The target was YjhB, an ADP-ribose pyrophosphatase of the NUDIX family from Maritalea. Its binding site consisted mainly of β-strands, where the hydrophobic side chains of M37, F76 and W126 lay among acidic ones such as D34 and E131.

Target sequence: MQQKLLPRWRMRIYLALVGMWRRMTIGARIMLVDGDMVLLVRQSYVRGWQFPGGGVEPGETALEAAMRECFEETGFQVKGAPKLQGVFHNDNGGLTIRDHVCFFVATEFHEAHAFTPNAEIVEMGWFHHQELPQEMNDGARRRVGEFFTATTPSDKW

Starting minibinder, 67 residues: SRSVYVSRADLLAALRRSARLEARVRDDGREYRRPAYVYQRVSSARYVRIYVFDGGRYSRAEAEVED

Predicted structure:
Amino acid sequence: MQQKLLPRWRMRIYLALVGMWRRMTIGARIMLVDGDMVLLVRQSYVRGWQFPGGGVEPGETALEAAMRECFEETGFQVKGAPKLQGVFHNDNGGLTIRDHVCFFVATEFHEAHAFTPNAEIVEMGWFHHQELPQEMNDGARRRVGEFFTATTPSDKW
Amino acid sequence: SRSVYVSRADLLAALRRSARLEARVRDDGREYRRPAYVYQRVSSARYVRIYVFDGGRYSRAEAEVED
Repeated sequence: MQQKLLPRWRMRIYLALVGMWRRMTIGARIMLVDGDMVLLVRQSYVRGWQFPGGGVEPGETALEAAMRECFEETGFQVKGAPKLQGVFHNDNGGLTIRDHVCFFVATEFHEAHAFTPNAEIVEMGWFHHQELPQEMNDGARRRVGEFFTATTPSDKW
Repeated sequence: SRSVYVSRADLLAALRRSARLEARVRDDGREYRRPAYVYQRVSSARYVRIYVFDGGRYSRAEAEVED
């Protein structure tokens, strides 16, 4: 067996097996902040307001996923270097043990086109951080509170 | 479709304290007042960019400054 061939293909098989065995998902979410205002979206299939974002696809980084989803869902294009605030274990109210969320904050962005509701995203809105909607994802609410009080984030969504 | 206005007096007061003011909205022959926040001054003295509260959330609008 030639040593230079074994490390690459063996590593590929190993990573595929680990992926199948562990079966975890990773999401990326991004909070656009303009002074005291934060941008939220409301999805058609889930109750409550949430940050723009979605699943990280094979071959892209979590930041790329956050920016792509933000543009697709809201029409806002993120500029500069958004800050990774943390990676959070997300149990989705006890429905899973297999999800993590990468959470980013962006303060530089522009509206590339107007928001248009679609089958996935029915509403978009800005909210003052002290006037958040009553129906809001619990993890998202915690992240807003942590950001505006400058407290250390927890490690759970 | 809708037109949004803010008074110059309210705008100047908002810029000193909290960016909060009331916008006057004219839509389909109806007129009403809504809470608003200033987020960006436009280079012209005639317009200001605001967040206007309506339907349980804020949306971005360009408001004409009234004397």

The binder's fifth strand, carrying R57, Y58 and R60, made a backbone hydrogen bond with target W126. Binder R20, Y37 and Y51 supplied further contacts. Each mutant was made from the best design so far, the template, and compared with it. All structures and effects came from computation rather than experiment.

## Mutant 1

The Y51→W, G56→F, Y58→V, R60→A mutant was predicted to bind far worse. In the template, Y51 and R60 had made polar bonds to target D34, Y58 had hydrogen-bonded to target E131, and loop residue G56 had only grazed target F127. No reliable complex emerged, possibly because all three polar partners were replaced together.

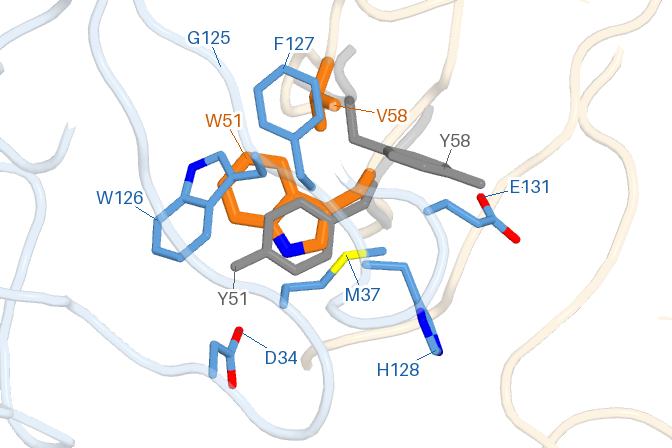
Y58→V and Y51→W overlaid on the template pose, with old side chains gray, new ones orange and target residues, including D34, M37 and W126, blue. Only one of the repeated predictions is pictured each time, with dashes for its possible hydrogen bonds; the text counts only contacts that most of the models share.

## Mutant 2

In the model, R20→A, Y37→W, Y39→L and R60→H together were strongly affinity-reducing. The binder could not be placed with confidence. Y37 had rested on target M37 and H128, while Y39 had scarcely reached target D34. Removing both arginines, which formed salt bridges with target E131 and D34, was a plausible cause.

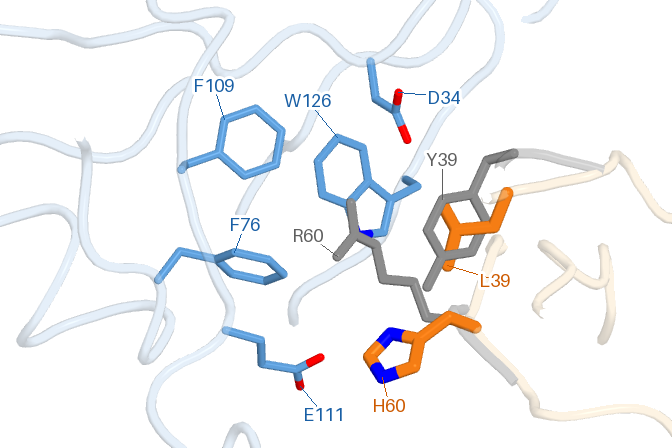
R60→H and Y39→L on the template pose, with target D34, F76 and W126.

## Mutant 3

The computed verdict on R20→L, Y37→F, Y51→W and Y58→W was strongly detrimental. No dependable pose was found. The three tyrosine positions stayed aromatic but lost their hydroxyls, and position 20 lost its charge, suggesting that hydrophobic bulk could not replace polar bonds to target D34 and E131.

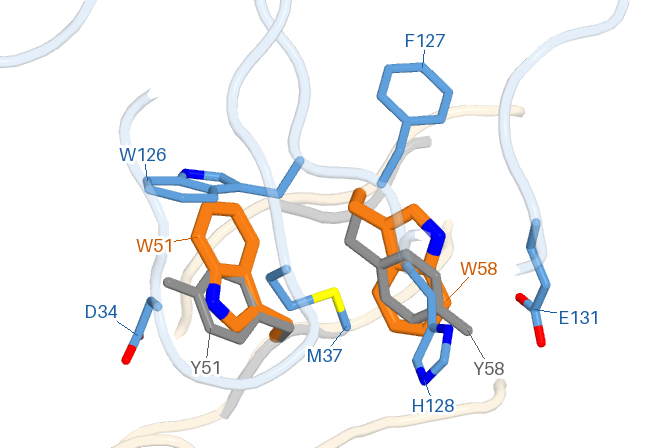
Y58→W and Y51→W on the template pose, with target D34, W126 and E131.

## Mutant 4

With R20→E, Y37→I, Y51→W and R60→A, the design was expected to bind far worse. Its placement was uncertain. In the old pose, E20 would have faced the like charge of target E131, and A60 would have offered nothing to target D34.

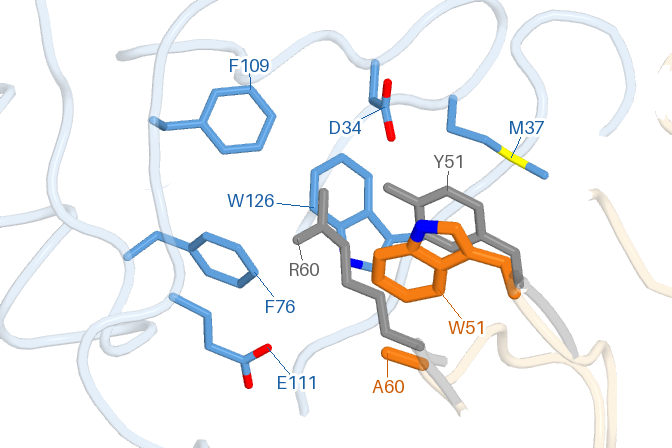
Y51→W and R60→A on the template pose, with target D34, F76 and W126.

## Mutant 5

The pair D27→Y and Q40→G was predicted to be affinity-enhancing. Neither position 27, in the second strand, nor position 40, in a loop, touched the target steadily before or after, so their contacts did not explain the gain. Both changes were carried forward in the new template.

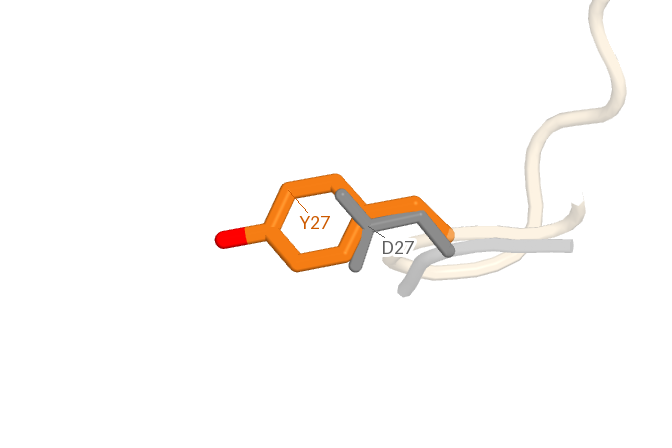
D27→Y, with no target residue close enough to be drawn.

## Mutant 6

Modelling judged Y51→F with Y58→Q highly detrimental. No credible complex remained. Phenylalanine lacked the hydroxyl that had bonded to target D34, and glutamine lacked the ring that had lain against target M37 and W126. Either loss could have been responsible.

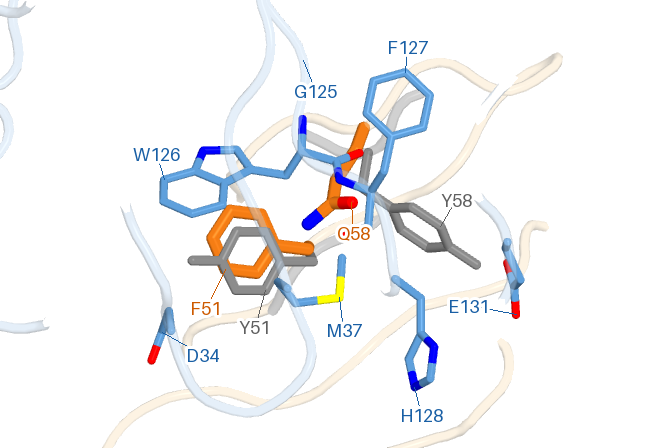
Y58→Q and Y51→F on the template pose, with target D34, M37 and W126.

## Mutant 7

The R2→L, R33→Y, G40→W, V52→I mutant bound far worse in the prediction. None of these positions made lasting contact with the target in either design, and binder R57 even gained a salt bridge with target E123. The contacts left the decline unexplained.

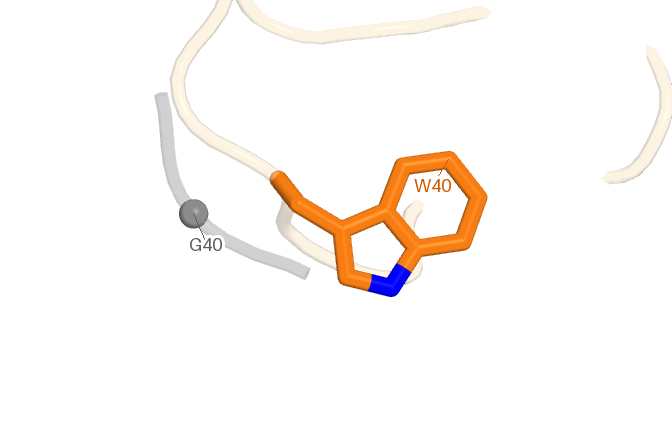
G40→W, with the old binder laid onto the new pose and no target residue near enough to show.

## Mutant 8

Combining Y58→F and R60→H sharply reduced the computed affinity. The pose became unreliable. Phenylalanine could not hydrogen-bond to target E131 as tyrosine had, and histidine, short and mostly neutral, was probably a poor substitute for the arginine that had paired with target D34.

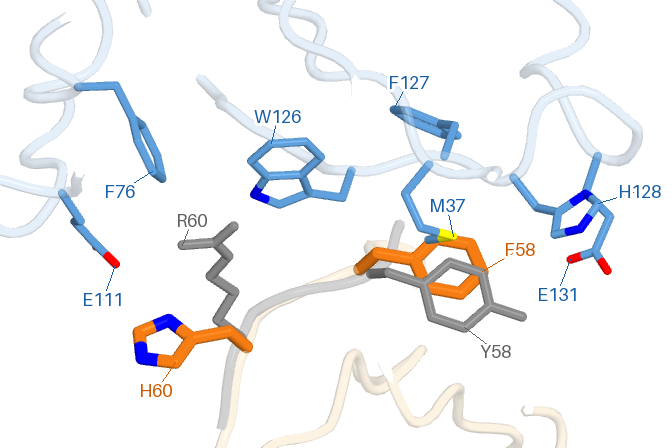
Y58→F and R60→H on the template pose, with target F76, W126 and E131.

## Mutant 9

For R57→M with R60→K, the predicted effect was detrimental. M57 preserved the packing against target W49, G125 and F127. K60 still touched target W126 but lost the salt bridge with target D34 and the contact with target F76, while binder Y58 gained packing on target E131. The losses centred on position 60, suggesting that positive charge was insufficient without arginine's reach and flat guanidinium group.

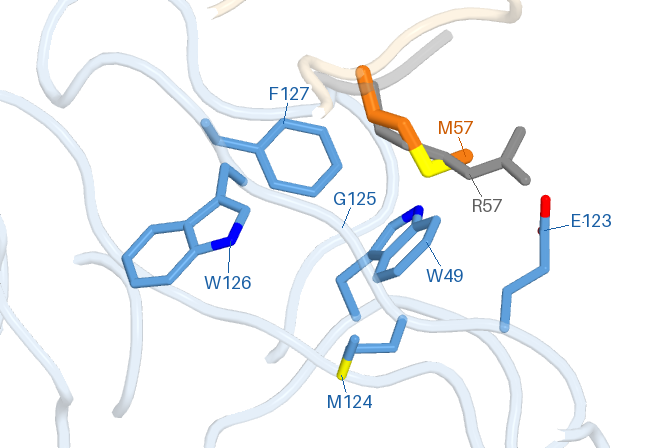
R57→M beside target W49, G125 and F127.

## Mutant 10

The R30→D, G40→Y mutant was modelled as binding far worse. Neither site engaged the target steadily, and binder R57 again gained a salt bridge with target E123, so the contacts gave no reason. Together with mutants 5 and 7, this hinted that the loop favored glycine at position 40, although that position never changed alone.

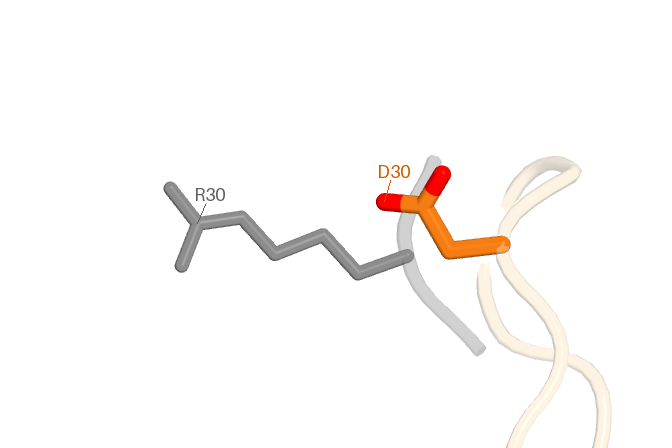
R30→D, with no target residue within drawing range.

## Mutant 11

Together, Y51→F, R57→W, Y58→D and R60→A were calculated to be severely affinity-reducing. No trustworthy pose resulted. The changes removed two polar partners of target D34 and put a carboxylate where Y58 had bonded to target E131, presumably a poor match for this acidic surface.

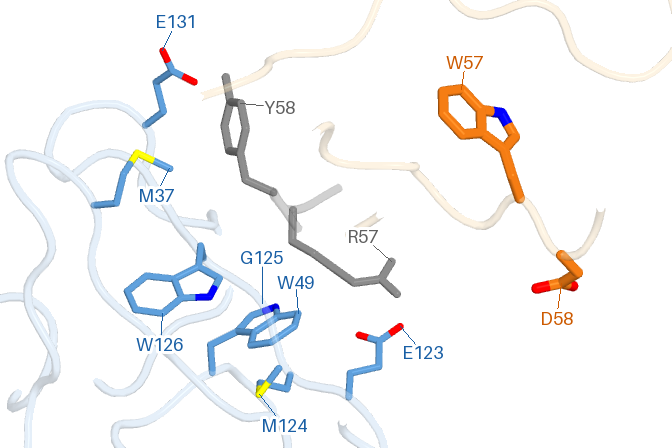
Y58→D and R57→W on the template pose, with target W49, W126 and E131.

## Mutant 12

The calculation rated Y37→I with R60→N as very detrimental. In the third strand, I37 still met target M37 but lost the tyrosine's packing on target H128 and the hydrogen bond it made to target E131 in this template. N60 merely brushed target W126, giving up target D34 and F76. A new salt bridge from binder R57 to target E123 did not compensate for the apparent cost of shortening both side chains.

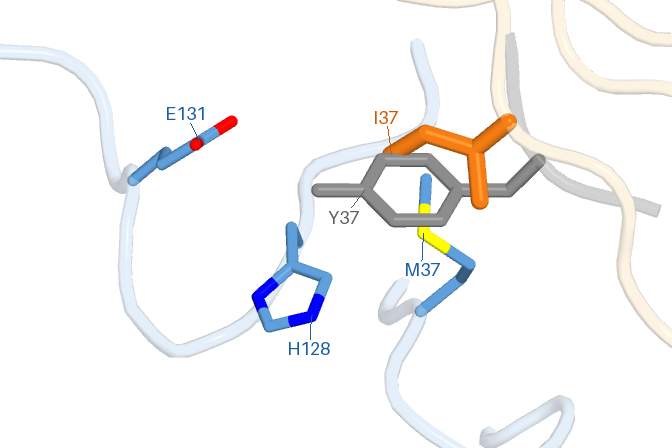
Y37→I beside target M37, H128 and E131.

## Mutant 13

The A13→S, V42→S, I50→V, Y58→F mutant was predicted to bind much more weakly. The first three sites had no steady hold on the target. F58 kept the backbone bond to target W126 and the packing on target M37 and W126, but lost the hydrogen bond to target E131. Binder Y37 also lost its bond to that glutamate and its contact with target M37. The Y58 hydroxyl may have organized this corner, though the other changes could have disturbed the fold.

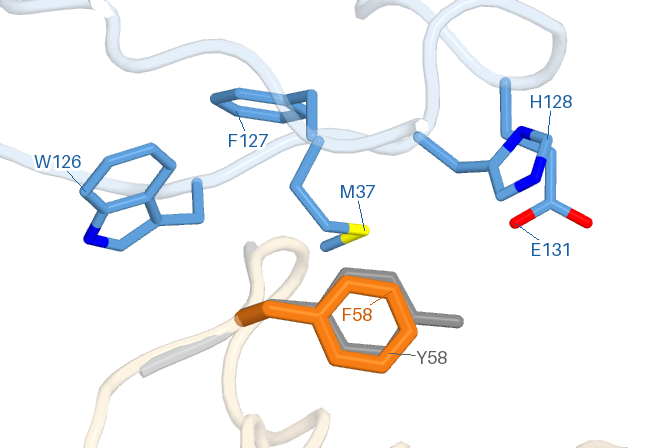
Y58→F beside target M37, W126 and E131.

## Mutant 14

Y51→P with R60→A greatly lowered the expected affinity. The model gave no convincing placement. Both original side chains had bonded to target D34 and leaned on target W126, and proline, lacking a backbone NH, may also have disrupted the binder's fourth strand.

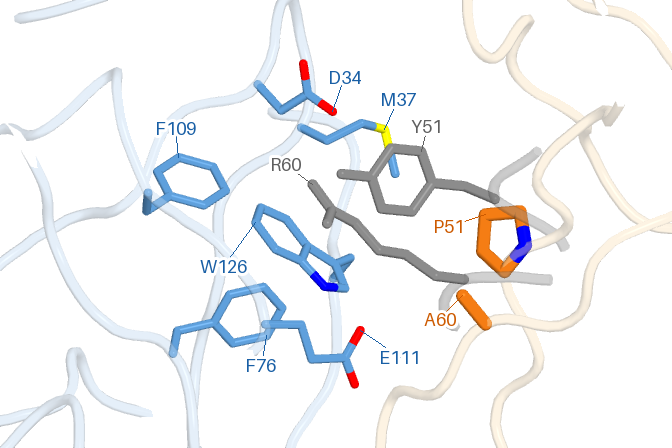
R60→A and Y51→P on the template pose, with target D34, F76 and W126.

## Mutant 15

The modelled verdict on A45→P, R57→D, Y58→R and D67→R was heavily detrimental. The binding mode was left unresolved. Loop positions 45 and 67 had made no regular target contact, so the likelier cause lay in the fifth strand, where R57 had packed against target W49 and F127, and Y58 against target M37 and W126.

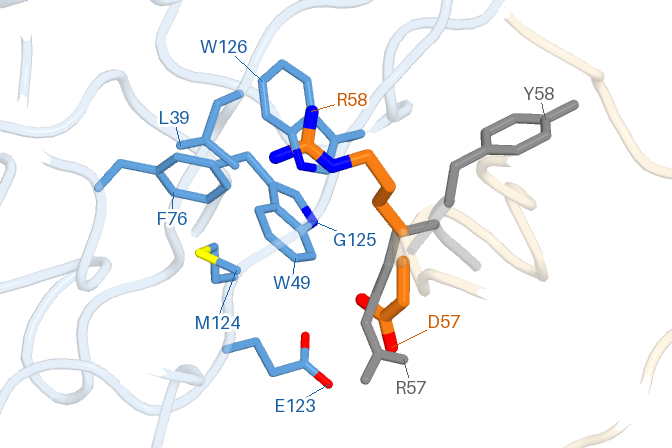
Y58→R and R57→D on the template pose, with target W49, E123 and W126.

## Mutant 16

The Y58→D, R60→Y mutant was computed to bind far worse. It had no well-defined pose. Aspartate would probably have been repelled by target E131, and tyrosine at position 60, whatever packing it offered, could not form a salt bridge with target D34.

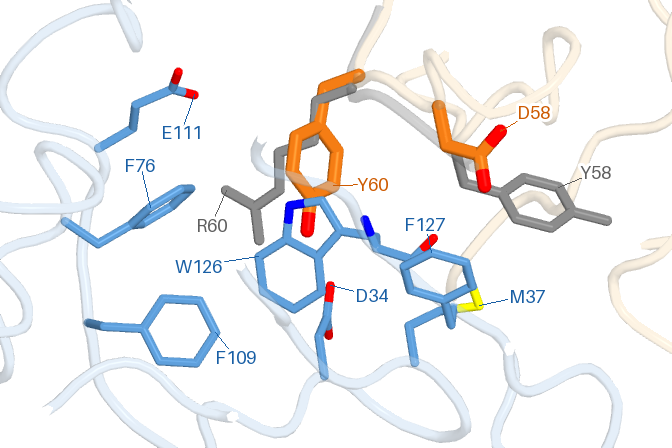
R60→Y and Y58→D on the template pose, with target D34, F76 and W126.

## Mutant 17

As a set, L12→E, V42→L, F53→Y and S59→H enhanced the predicted affinity. These sites, in the helix, a loop and the fourth and fifth strands, had no persistent target contact before or after. However, the unchanged binder Y39 now packed against target G35 and D36 and hydrogen-bonded to the latter, suggesting an indirect adjustment of the fit. All four changes entered the template.

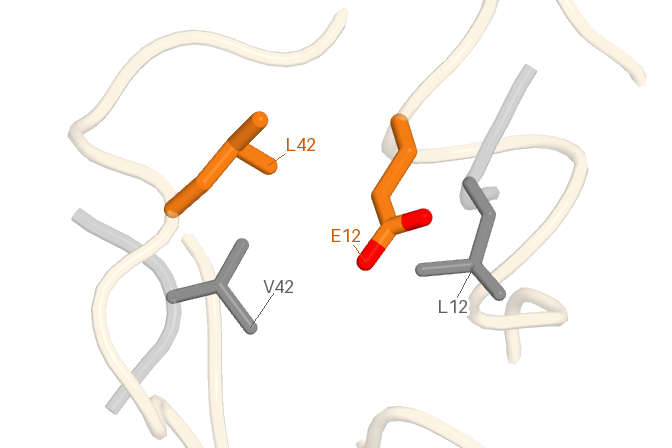
L12→E and V42→L, with no target residue close enough to appear.

## Mutant 18

R20→H with R57→L was assessed as detrimental to modelled binding. H20 lost the salt bridge with target E131. L57 kept the packing on target W49, G125 and F127, but not the salt bridge to target E123 or the bond to the target M124 backbone that arginine made in this template. Binder Y37 also switched its hydrogen bond from target E131 to target D36, which binder Y39 released. The arginines thus appeared to contribute more than packing.

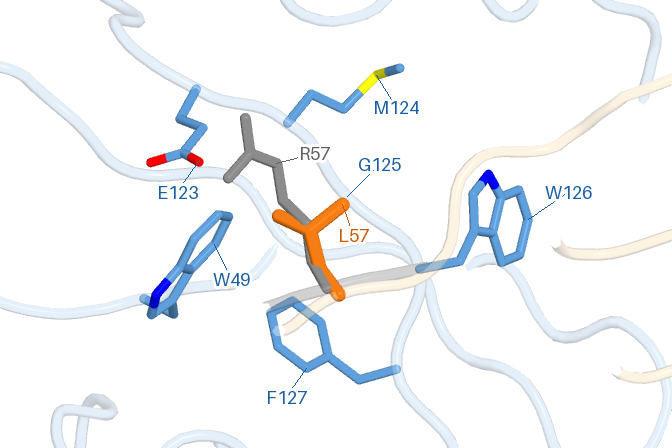
R57→L beside target W49, E123, M124 and F127.

## Mutant 19

The Y37→I, Y51→H, R57→E, Y58→Q mutant was expected to bind far worse. No secure pose was obtained. Three tyrosines that had surrounded target M37 were gone, and E57 would have faced target E123, so lost packing and charge repulsion may both have contributed.

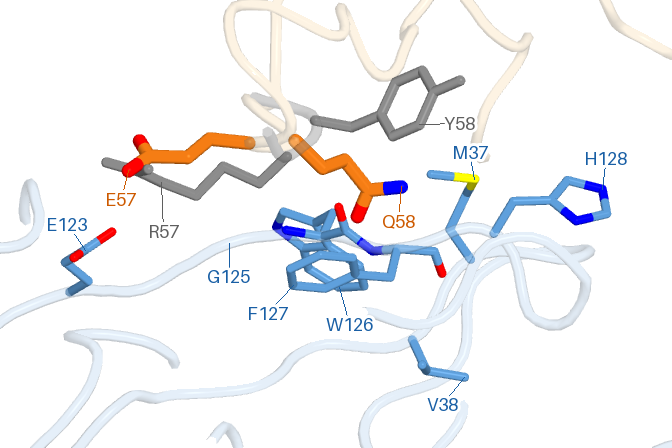
Y58→Q and R57→E on the template pose, with target M37, E123 and W126.

## The resulting design

Mutant 17 was the best design, predicted to bind far better than the starting one. It carried L12→E, D27→Y, Q40→G, V42→L, F53→Y and S59→H.

Final sequence: SRSVYVSRADLEAALRRSARLEARVRYDGREYRRPAYVYGRLSSARYVRIYVYDGGRYHRAEAEVED

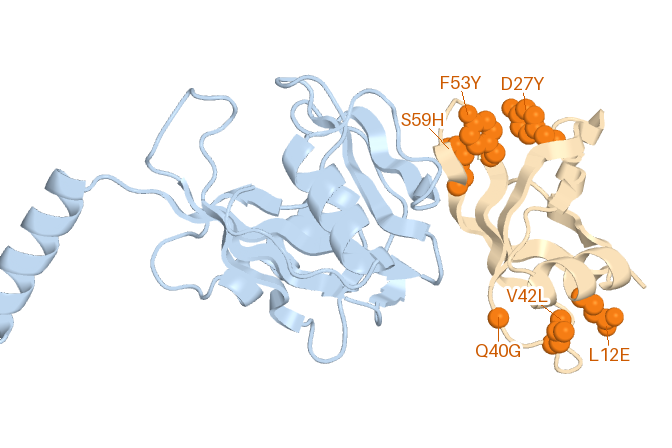
The final complex, with the target pale blue, the binder pale orange and side chains that differ from the start as orange spheres.

## What the target favored

The predictions favored a binder strand bonded to the backbone of target W126, surrounded by side chains that combined packing with polar bonds to the target's acids. Tyrosine suited binder positions 37, 39, 51 and 58. All four touched target M37, while Y37 and Y58 hydrogen-bonded to target E131, Y39 to target D36 and Y51 to target D34. Arginine suited the salt bridges, with binder R20 reaching target E131, R57 reaching target E123, and R49 and R60 both pairing with target D34. R57 and R60 also lay against the target's aromatic rings.

The predictions disfavored mutants that removed these hydroxyls, shortened these arginines or set acids opposite the target's own, as well as those with an aromatic residue at binder position 40. Even conservative replacements at the interface fared poorly, although changes always came in groups and individual roles remained inferences. The predicted gains came from keeping the contacting side chains and varying the scaffold around them.